User: The target is plasmid stabilization system protein ParE from Cruoricaptor ignavus: MDFSWKSIIRPSAYLDIEEAADYYFAIEPKLARRFIISFHKTVEKILVNPLGYEIKFSGKIRTVLVKNFPYKIYFVVMDETVVILAVLHAKSLREKRFLDL

The starting antibody Fv, with heavy (HC) and light (LC) chains each numbered sequentially, is: VH: EVQLQQSGPELVKPGASVKMSCKASGYTFTSYIIHWNKQSHGKSLEWIGYIGSDGDNIGYNHKFKGKATLTVDKSSSTAYMDVRTLTSEDSAVYYCGRQVGSTIRYWGQGTTLTVSS VL: DVLMTQTPLSLPVSLGDQASISCRSSQTSLEDLTYLFLEWYLQKPGQSPKLLIYKASRRASGVPDRFSGSGSGTDFTLKISRVEAEDLGVYYCFQSLYEPNTFGGGTKLEIK

Co-folded model of the target and the binder:
């Protein structure tokens, strides 16, 4: 492998991360920090082999659980880049918007 | 409306302990986090730690672990901070603050602690 | 521990001037998400601190729109577009991403 994958987080995914971090911060500040760290580490794992994750939506959107948290990262692979589209609770009804793409 | 009423000023001798209080008023039917901060005269604020309203979810700044102890009394909606083995370096104004979301939204008026021989 | 470096330490102004206060974090890991945990507080003489800005750029309720926050990564700025007498006091930046949470050293906004 002579190249490395890069990630881009869309603005809407930053808002998702904010919402999740606020939820955990309200329970305990340490949980918000742990969530942010786990999110970062999960993205690092995606970047090792992003094509190794099964396509789940719209013929292109892949998902993975954030390690130790009930949140899924939704992403697409474009050229050499992982584009993070959303970060939603695993039971969120909001993922239905990807069925309409 | 949430208000935080802190206990009055304390003048104590070195080596003693002091326990100061922070009483929340308003509605409290949900769990919340109380933060404590220290401000020595003419200095910046220094974060001490936090405690959840149920007496769990406790975090300390390592500089204050063993020096300050945070507790709560759920029935009176009162948080406490016990500062032990007092020295002149403990002289400061101590603030409690109630967290809303990710911020310290409501602040008490401060408790002035003076440690003097 | 994360050091939050504020500059300047003292900022003398005339009423109606623009003021700009800088806050720099010593920690670079997770820097693209640090803004979510970055706040500005104002402490007027003899008063408790009060929240002005949270998430680097969002005004707290009741804060006039002459206050604005910006920044990302490790560098953050608070601006006051037209200083008024009630804006005088000490401004603190604060981060709550890393333990221990840390305040900046403060910037005293005062009249020339």
């Amino acid at each position: 492998m002579d190249f490395s994958w890069k990630s881009i987080i869309r603005p809407s995914a930053y808002l998702d991360i904010e919402e999740a971090a606020d939820y955990y911060f309200a329970i305990e500040p340490k949980l918000a920090r742990r969530f942010i760290i786990s999110f970062h580490k999960t993205v690092e794992k995606i970047l090792v082999n992003p094509l190794g994750y099964e396509i789940k939506f719209s013929g292109k959107i892949r998902t993975v659980l954030v390690k130790n948290f009930p949140y899924k990262i939704y992403f697409v692979v474009m050229d050499e880049t992982v584009v993070i589209l959303a970060v939603l609770h695993a039971k969120s009804l909001r993922e239905k918007r990807f069925l309409d793409l | 409306e949430v208000q935080l009423q802190q206990s009055g000023p304390e003048l104590v001798k070195p080596g003693a302990s002091v326990k100061m209080s922070c009483k929340a008023s308003g509605y409290t039917f949900t769990s919340y986090i109380i933060h404590w901060n220290k401000q020595s005269h003419g200095k910046s604020l220094e974060w001490i730690g936090y405690i959840g309203s149920d007496g769990d979810n406790i975090g300390y700044n390592h500089k204050f672990k063993g020096k300050a102890t945070l507790t709560v009394d759920k029935s009176s909606s009162t948080a406490y901070m016990d500062v032990r083995t007092l020295t002149s370096e403990d002289s400061a104004v101590y603030y409690c603050g109630r967290q809303v979301g990710s911020t310290i939204r409501y602040w008490g008026q401060g408790t002035t602690l003076t440690v003097s021989s | 521990d994360v050091l939050m470096t504020q500059t300047p330490l003292s900022l003398p102004v005339s009423l109606g001037d623009q003021a700009s206060i800088s806050c720099r974090s010593s920690q670079t890991s997770l820097e693209d998400l640090t803004y979510l945990f970055l706040e500005w507080y104002l402490q007027k003489p003899g008063q408790s601190p009060k929240l002005l800005i949270y998430k680097a750029s969002r005004r707290a309720s009741g804060v006039p729109d002459r206050f604005s926050g910006s920044g990302s990564g490790t560098d953050f700025t608070l601006k006051i577009s037209r200083v008024e007498a009630e804006d005088l006091g000490v401004y603190y930046c604060f981060q709550s991403l890393y333990e221990p949470n840390t305040f900046g050293g403060g910037t005293k906004l005062e009249i020339k």

All structures and outcomes here are computed rather than measured.

The first design combines LC Tyr35Gly and Phe37Val. The tyrosine rests against target Tyr14, the phenylalanine against target Phe25 and Ile36. How would you characterise the impact on the bound state?

Advisor: It is predicted to be greatly destabilised, with no reliable pose. Shrinking both rings probably removes hydrophobic contact. Only improvements carry forward, so the start remains the working design.

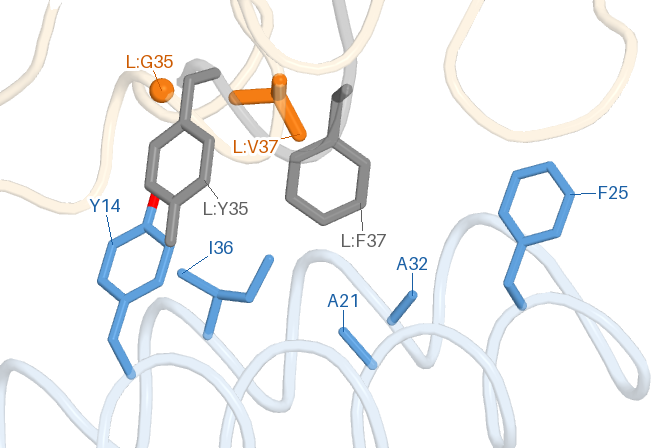
LC Tyr35Gly and Phe37Val (old side chains gray, new orange) with target Tyr14, Phe25 and Ile36 (blue). Here and below, any dashes link polar atoms that lie close in one sampled model; the text counts only contacts that most of the models share.

User: HC Tyr50 hydrogen-bonds to target Glu28 and contacts Pro29; LC Tyr98 grazes target Arg33. What do HC Tyr50Glu and LC Tyr98Glu do to the strength of the complex?

Advisor: They weaken it sharply in the prediction. No dependable pose emerges; HC Glu50 may repel target Glu28.

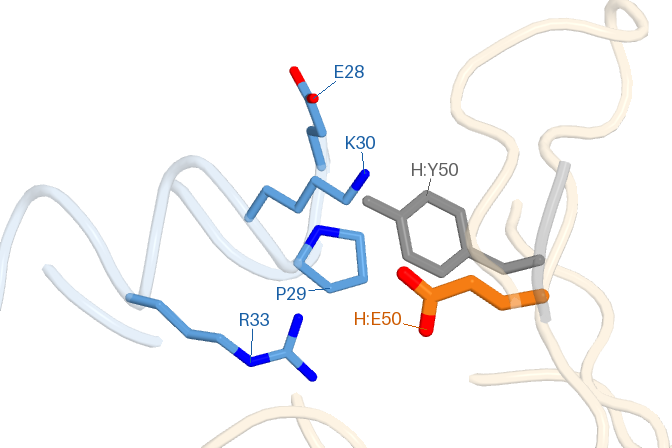
HC Tyr50Glu with target Glu28 and Pro29.

User: HC Gln99 and Ser102 touch target Phe25, and the glutamine hydrogen-bonds to its backbone. Explain what HC Gln99Phe with Ser102Ile does to binding.

Advisor: It severely impairs predicted binding. HC Ile102 still meets target Phe25, but HC Phe99 finds no steady partner, the pose shifts, and HC Tyr50 loses its contacts. The added bulk may not fit.

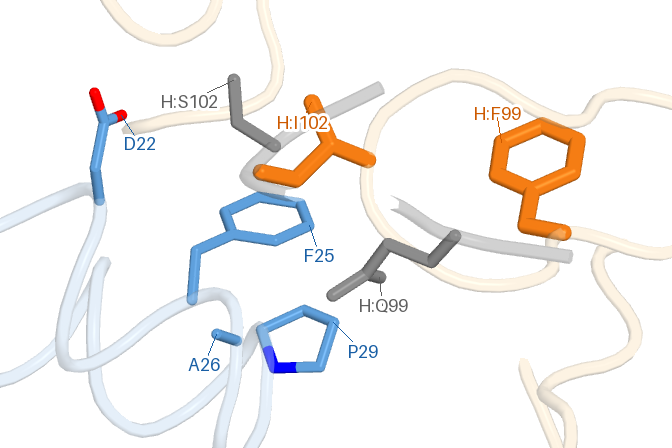
HC Gln99Phe and Ser102Ile with target Phe25 and Ala26.

User: HC Tyr50Met replaces the partner of target Glu28 and Pro29, and HC Gly101Thr a glycine brushing target Phe25 and Ala26. Judge this design: does binding drop?

Advisor: Yes, predicted binding drops. HC Met50 keeps target Pro29 and HC Thr101 reaches target Asp22, but hydrogen bonds to target Glu28 and Lys30 disappear, probably outweighing the new packing.

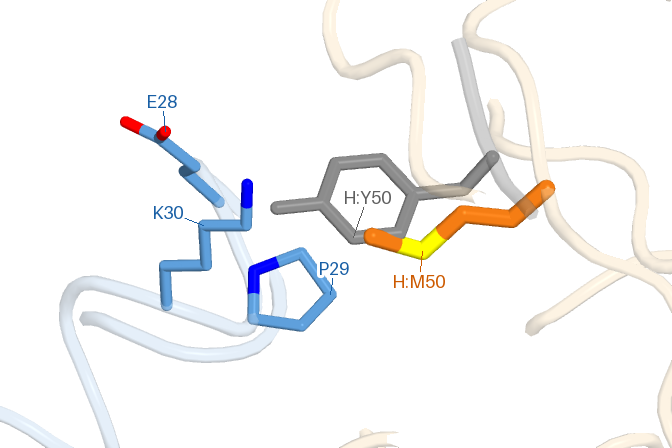
HC Tyr50Met with target Glu28, Pro29 and Lys30.

User: HC Tyr50Ser replaces that same tyrosine, and HC Gly59Tyr a glycine just reaching target Lys30. Is this design a weaker or stronger partner?

Advisor: Far weaker, the prediction suggests. HC Tyr59 lies against target Lys30, but HC Ser50 makes no lasting contact. The pose shifts and several HC hydrogen bonds break, which likely explains the loss.

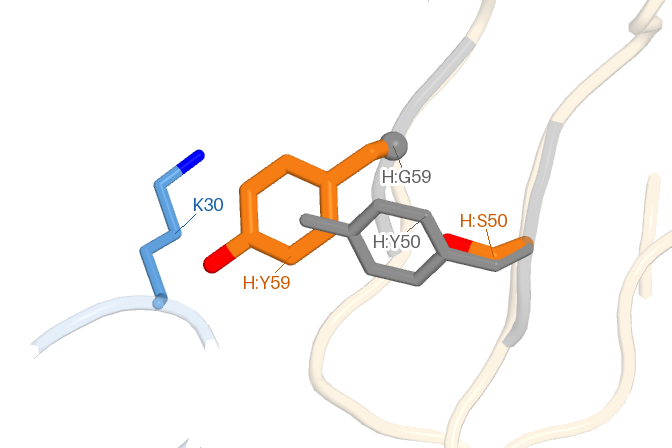
HC Tyr50Ser and Gly59Tyr with target Lys30, the old binder overlaid on the new pose.

User: LC Leu36 touches target Glu18, and LC Lys55 forms salt bridges with target Glu18 and Asp22. Would you expect LC Leu36Lys with Lys55Asn to loosen the hold?

Advisor: Yes, the modelled hold loosens greatly, leaving no credible pose. The new lysine apparently cannot substitute for the old one.

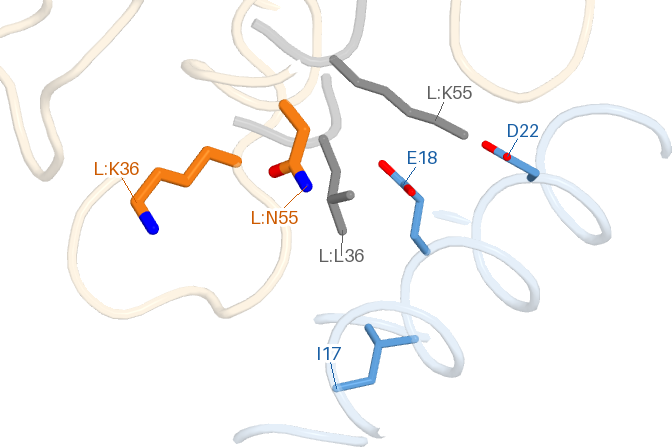
LC Leu36Lys and Lys55Asn with target Glu18 and Asp22.

User: LC Leu30 leans on target His40. How would you characterise the impact of LC Leu30Asp on the bound state?

Advisor: The computed bound state is strongly destabilised, and its geometry is uncertain. A carboxylate is probably costly to bury where leucine sat.

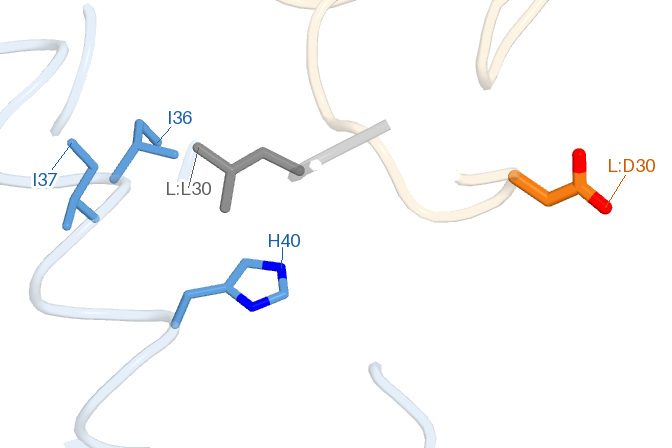
LC Leu30Asp overlaid on the earlier pose, with target Ile36, Ile37 and His40.

User: HC Tyr50His and LC Tyr35Gly change the rings touching target Glu28 and Tyr14, respectively. What do they do to the complex's strength?

Advisor: They are predicted to weaken it greatly. No trustworthy pose results. Histidine may fall short of target Glu28, and glycine may make its loop too flexible.

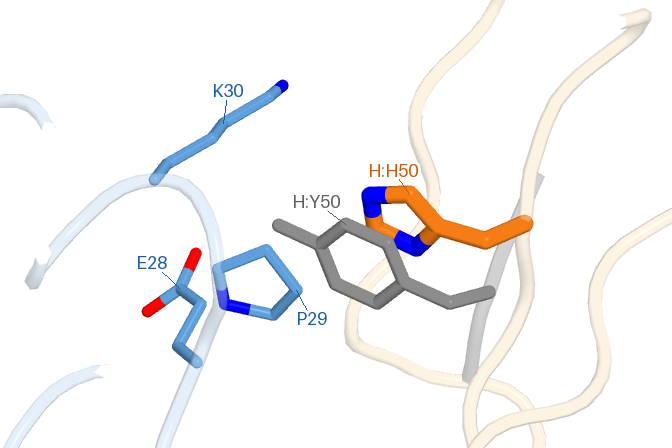
HC Tyr50His with target Glu28 and Pro29.

User: HC Asn57 hydrogen-bonds to target Ile27's backbone, LC Arg58 pairs with target Glu18, and LC Ser96 touches target Phe25. Explain what HC Asn57Trp with LC Arg58Asn and Ser96Trp does to binding.

Advisor: It badly impairs modelled binding. Without a reliable pose, crowding by the tryptophans and lost polar contacts are both plausible causes.

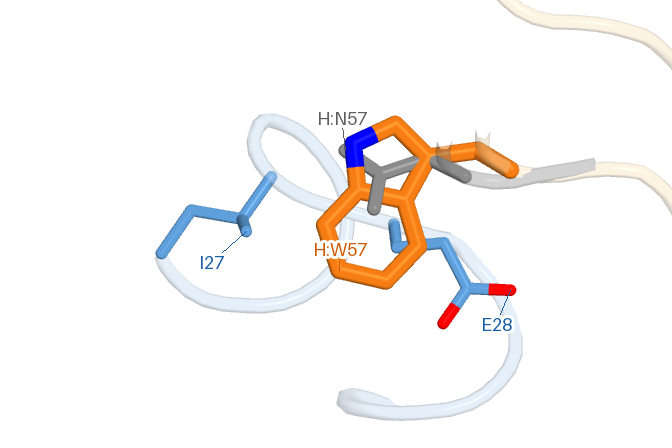
HC Asn57Trp with target Ile27 and Glu28.

User: LC Leu33 nestles among target Tyr14, Ile17, Ile36 and Phe39, while LC Phe37 covers target Phe25 and Ile36. Judge LC Leu33His with Phe37Leu: does binding drop?

Advisor: Yes, predicted binding drops steeply, with no clear pose. Histidine may be too polar for that patch, and leucine too small to replace the ring.

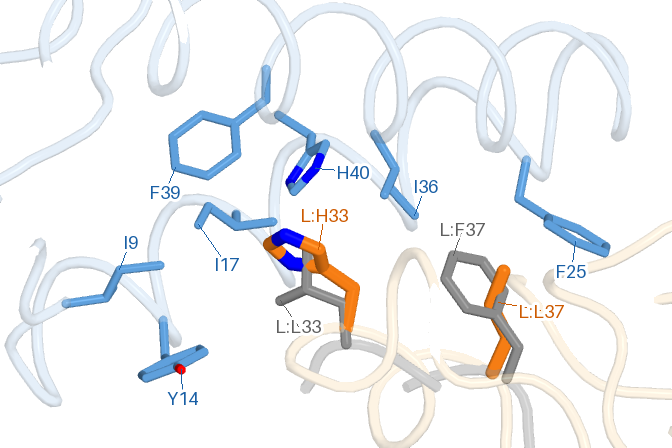
LC Leu33His and Phe37Leu with target Tyr14, Phe25, Ile36 and Phe39.

User: HC Gly52 has no steady target contact. Is the HC Gly52Lys design a weaker or stronger partner?

Advisor: Stronger, the prediction suggests, and it becomes the working design. The lysine hydrogen-bonds to target Ile27's backbone in place of HC Asn57, perhaps because a long, charged donor serves better there.

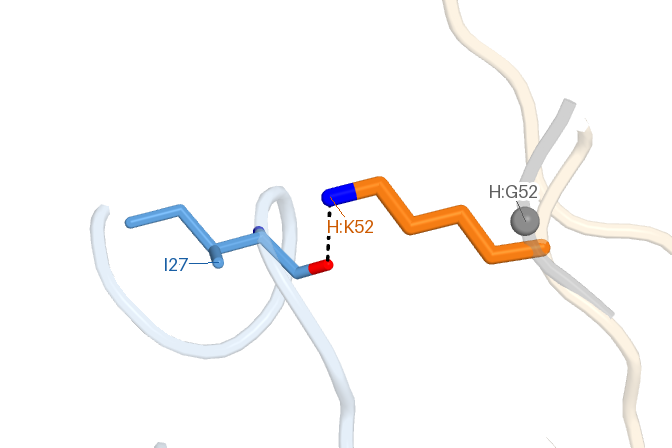
HC Gly52Lys with target Ile27.

User: LC Phe37 contacts target Phe25 and Ile36; LC Glu99 contacts target Lys30. Would you expect LC Phe37Glu with Glu99Asp to loosen the hold?

Advisor: Yes, the predicted hold loosens drastically, and no pose is convincing. Placing charge against hydrophobic residues is a likely cause.

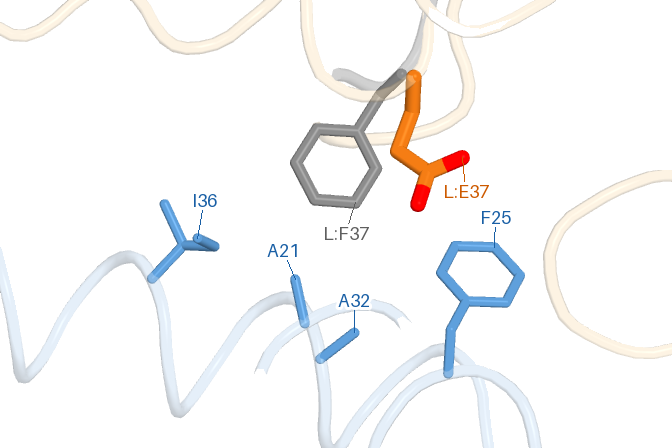
LC Phe37Glu overlaid on the earlier pose, with target Phe25 and Ile36.

User: LC Lys55 bridges target Glu18 and Asp22; LC Leu97 touches target Ile36. How would you characterise the impact of LC Lys55Val with Leu97Asp?

Advisor: The modelled bound state is heavily destabilised, with no dependable pose. Losing salt bridges and putting charge beside isoleucine could both contribute.

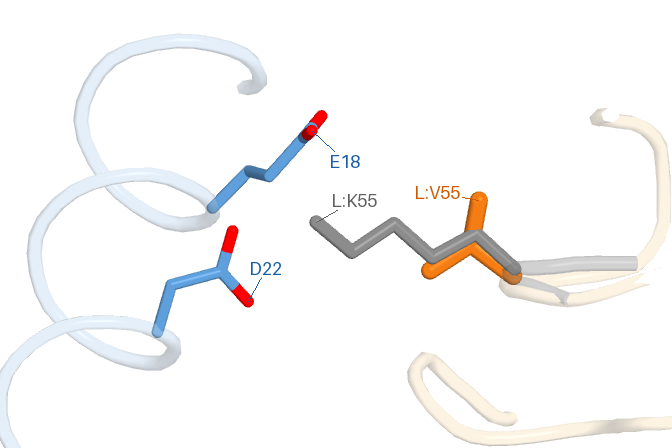
LC Lys55Val overlaid on the earlier pose, with target Glu18 and Asp22.

User: LC Asp32 skims target Ile9, Tyr14 and His40; LC Leu97 meets target Ile36. What do LC Asp32Glu and Leu97Phe do to the complex's strength?

Advisor: They are predicted to strengthen it, and both join the working design. LC Glu32 hydrogen-bonds to target Tyr14. LC Phe97 spreads over target Arg33, Ile36 and Ile37, its backbone hydrogen-bonding to that arginine. Their longer reach probably outweighs LC Ser96 losing target Phe25.

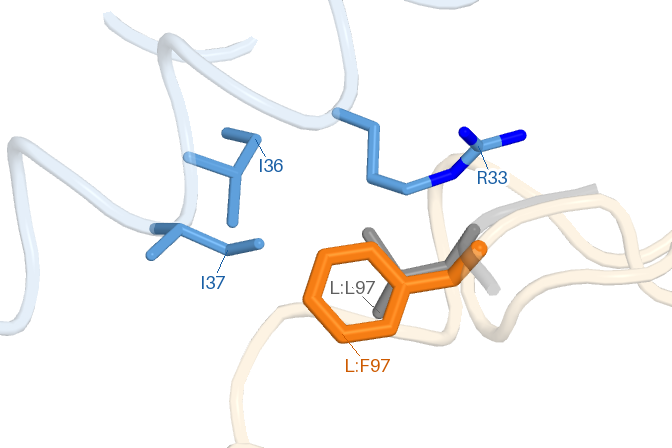
LC Leu97Phe with target Arg33, Ile36 and Ile37.

User: Explain what LC Lys55Gly, at the lysine pairing with target Glu18 and Asp22, does to binding.

Advisor: It greatly impairs predicted binding, leaving no reliable pose. This lone mutation suggests that the lysine anchors the binder to the acidic patch.

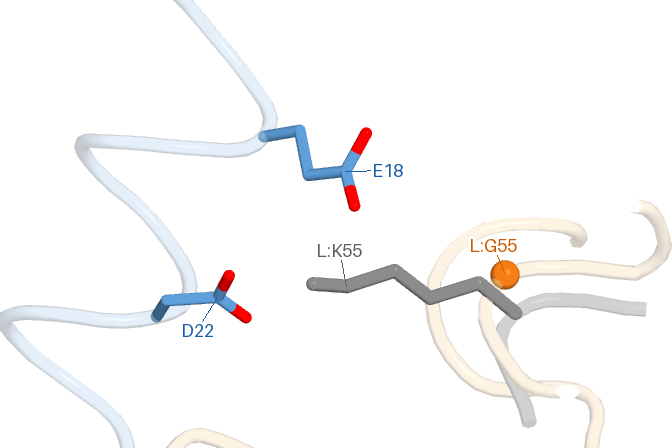
LC Lys55Gly with target Glu18 and Asp22.

User: Judge LC Lys55Tyr, at that same salt-bridging position: does binding drop?

Advisor: Yes, computed binding drops sharply. The tyrosine touches target Glu18, Asp22 and Phe25 and even hydrogen-bonds to the aspartate, so positive charge seems to be what is missing.

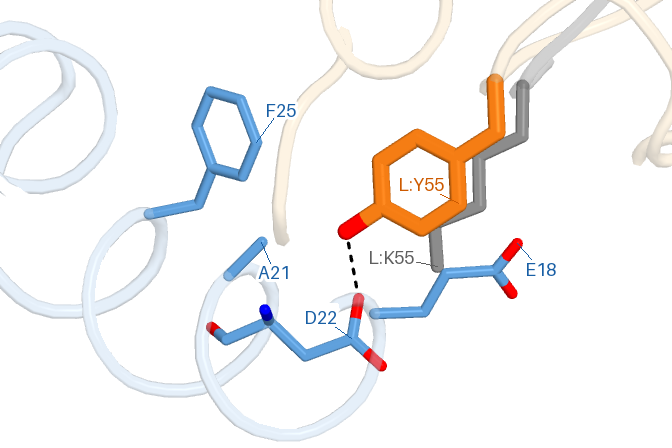
LC Lys55Tyr with target Glu18, Asp22 and Phe25.

User: HC Gly101 grazes target Phe25 and Ala26; LC Ser29 and Glu31 lack steady contacts. Does HC Gly101Lys with LC Ser29Glu and Glu31Lys make a weaker or stronger partner?

Advisor: Stronger, by the prediction, and all three enter the working design. HC Lys101 meets target Asp22, LC Glu29 brushes target His40, and LC Lys31 has no steady partner. HC Lys52 gains packing against target Ile27, while LC Lys55 loses its salt bridge to target Glu18. Extra positive charge may suit the acidic patch, but the contacts give no clear explanation.

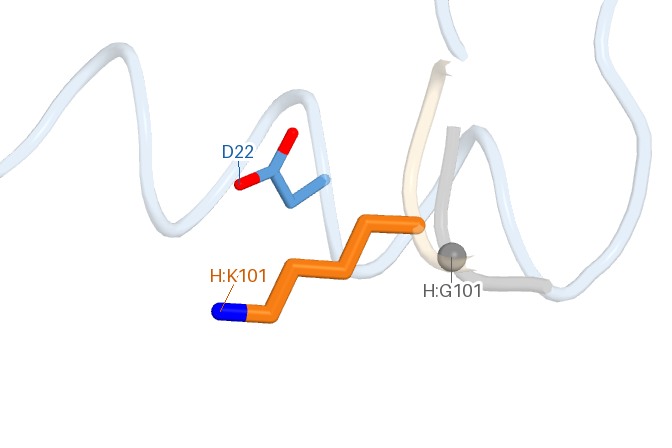
HC Gly101Lys with target Asp22.

User: LC Leu33 contacts target Tyr14, Ile17, Ile36, Phe39 and His40; LC Tyr35 rests on target Tyr14. Would you expect LC Leu33Phe with Tyr35Pro to loosen the hold?

Advisor: No, the predicted hold tightens, and both are kept. LC Phe33 trades target His40 for Ile9, while LC Pro35 only grazes target Tyr14. That tyrosine gains contact with LC Leu36 and a hydrogen bond to LC Glu32's backbone, though HC Lys101 leaves target Asp22. Phenylalanine may fill the hydrophobic patch better, and proline may stiffen the loop where glycine would not.

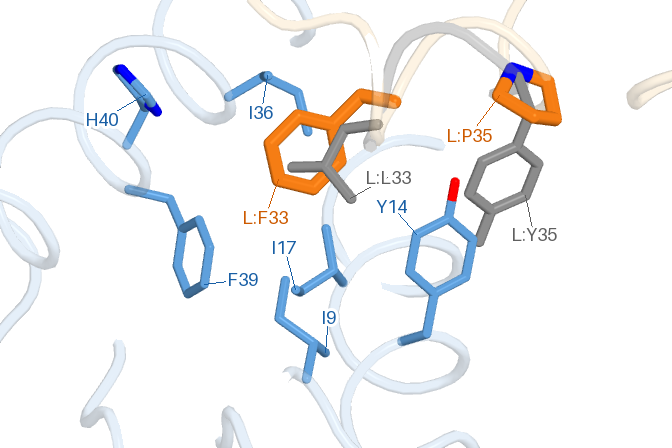
LC Leu33Phe and Tyr35Pro with target Ile9, Tyr14, Ile17, Ile36 and Phe39.

User: Which design is best overall?

Advisor: The one carrying HC Gly52Lys and Gly101Lys with LC Ser29Glu, Glu31Lys, Asp32Glu, Leu33Phe, Tyr35Pro and Leu97Phe. It is predicted to bind far better than the start, through a confidently modelled interface: VH: EVQLQQSGPELVKPGASVKMSCKASGYTFTSYIIHWNKQSHGKSLEWIGYIKSDGDNIGYNHKFKGKATLTVDKSSSTAYMDVRTLTSEDSAVYYCGRQVKSTIRYWGQGTTLTVSS VL: DVLMTQTPLSLPVSLGDQASISCRSSQTELKEFTPLFLEWYLQKPGQSPKLLIYKASRRASGVPDRFSGSGSGTDFTLKISRVEAEDLGVYYCFQSFYEPNTFGGGTKLEIK

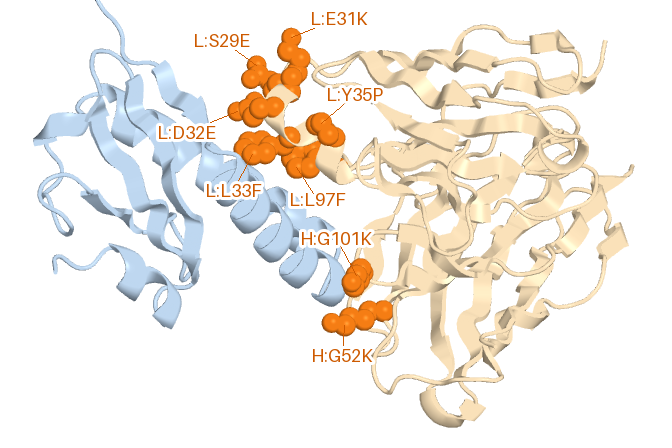
The final complex, with the target pale blue, the binder pale orange and mutated side chains as orange spheres.

User: What does this target want from a binder?

Advisor: The predictions favor hydrophobic side chains over target Tyr14, Phe25, Ile36 and their neighbours: phenylalanine at LC 33, 37 and 97, and leucine at LC 30. They favor positive charge, from LC Lys55 and Arg58, facing target Asp22 and Glu18. They also favor hydrogen-bond donors: HC Tyr50 for target Glu28, and HC Lys52 and Gln99 for the target backbone at Ile27 and Phe25.

They disfavor acidic residues on the hydrophobic surface, a neutral residue at LC 55, and replacing HC Tyr50 or LC Phe37. Only HC 52, LC 30 and LC 55 are mutated alone, so the other preferences are less certain.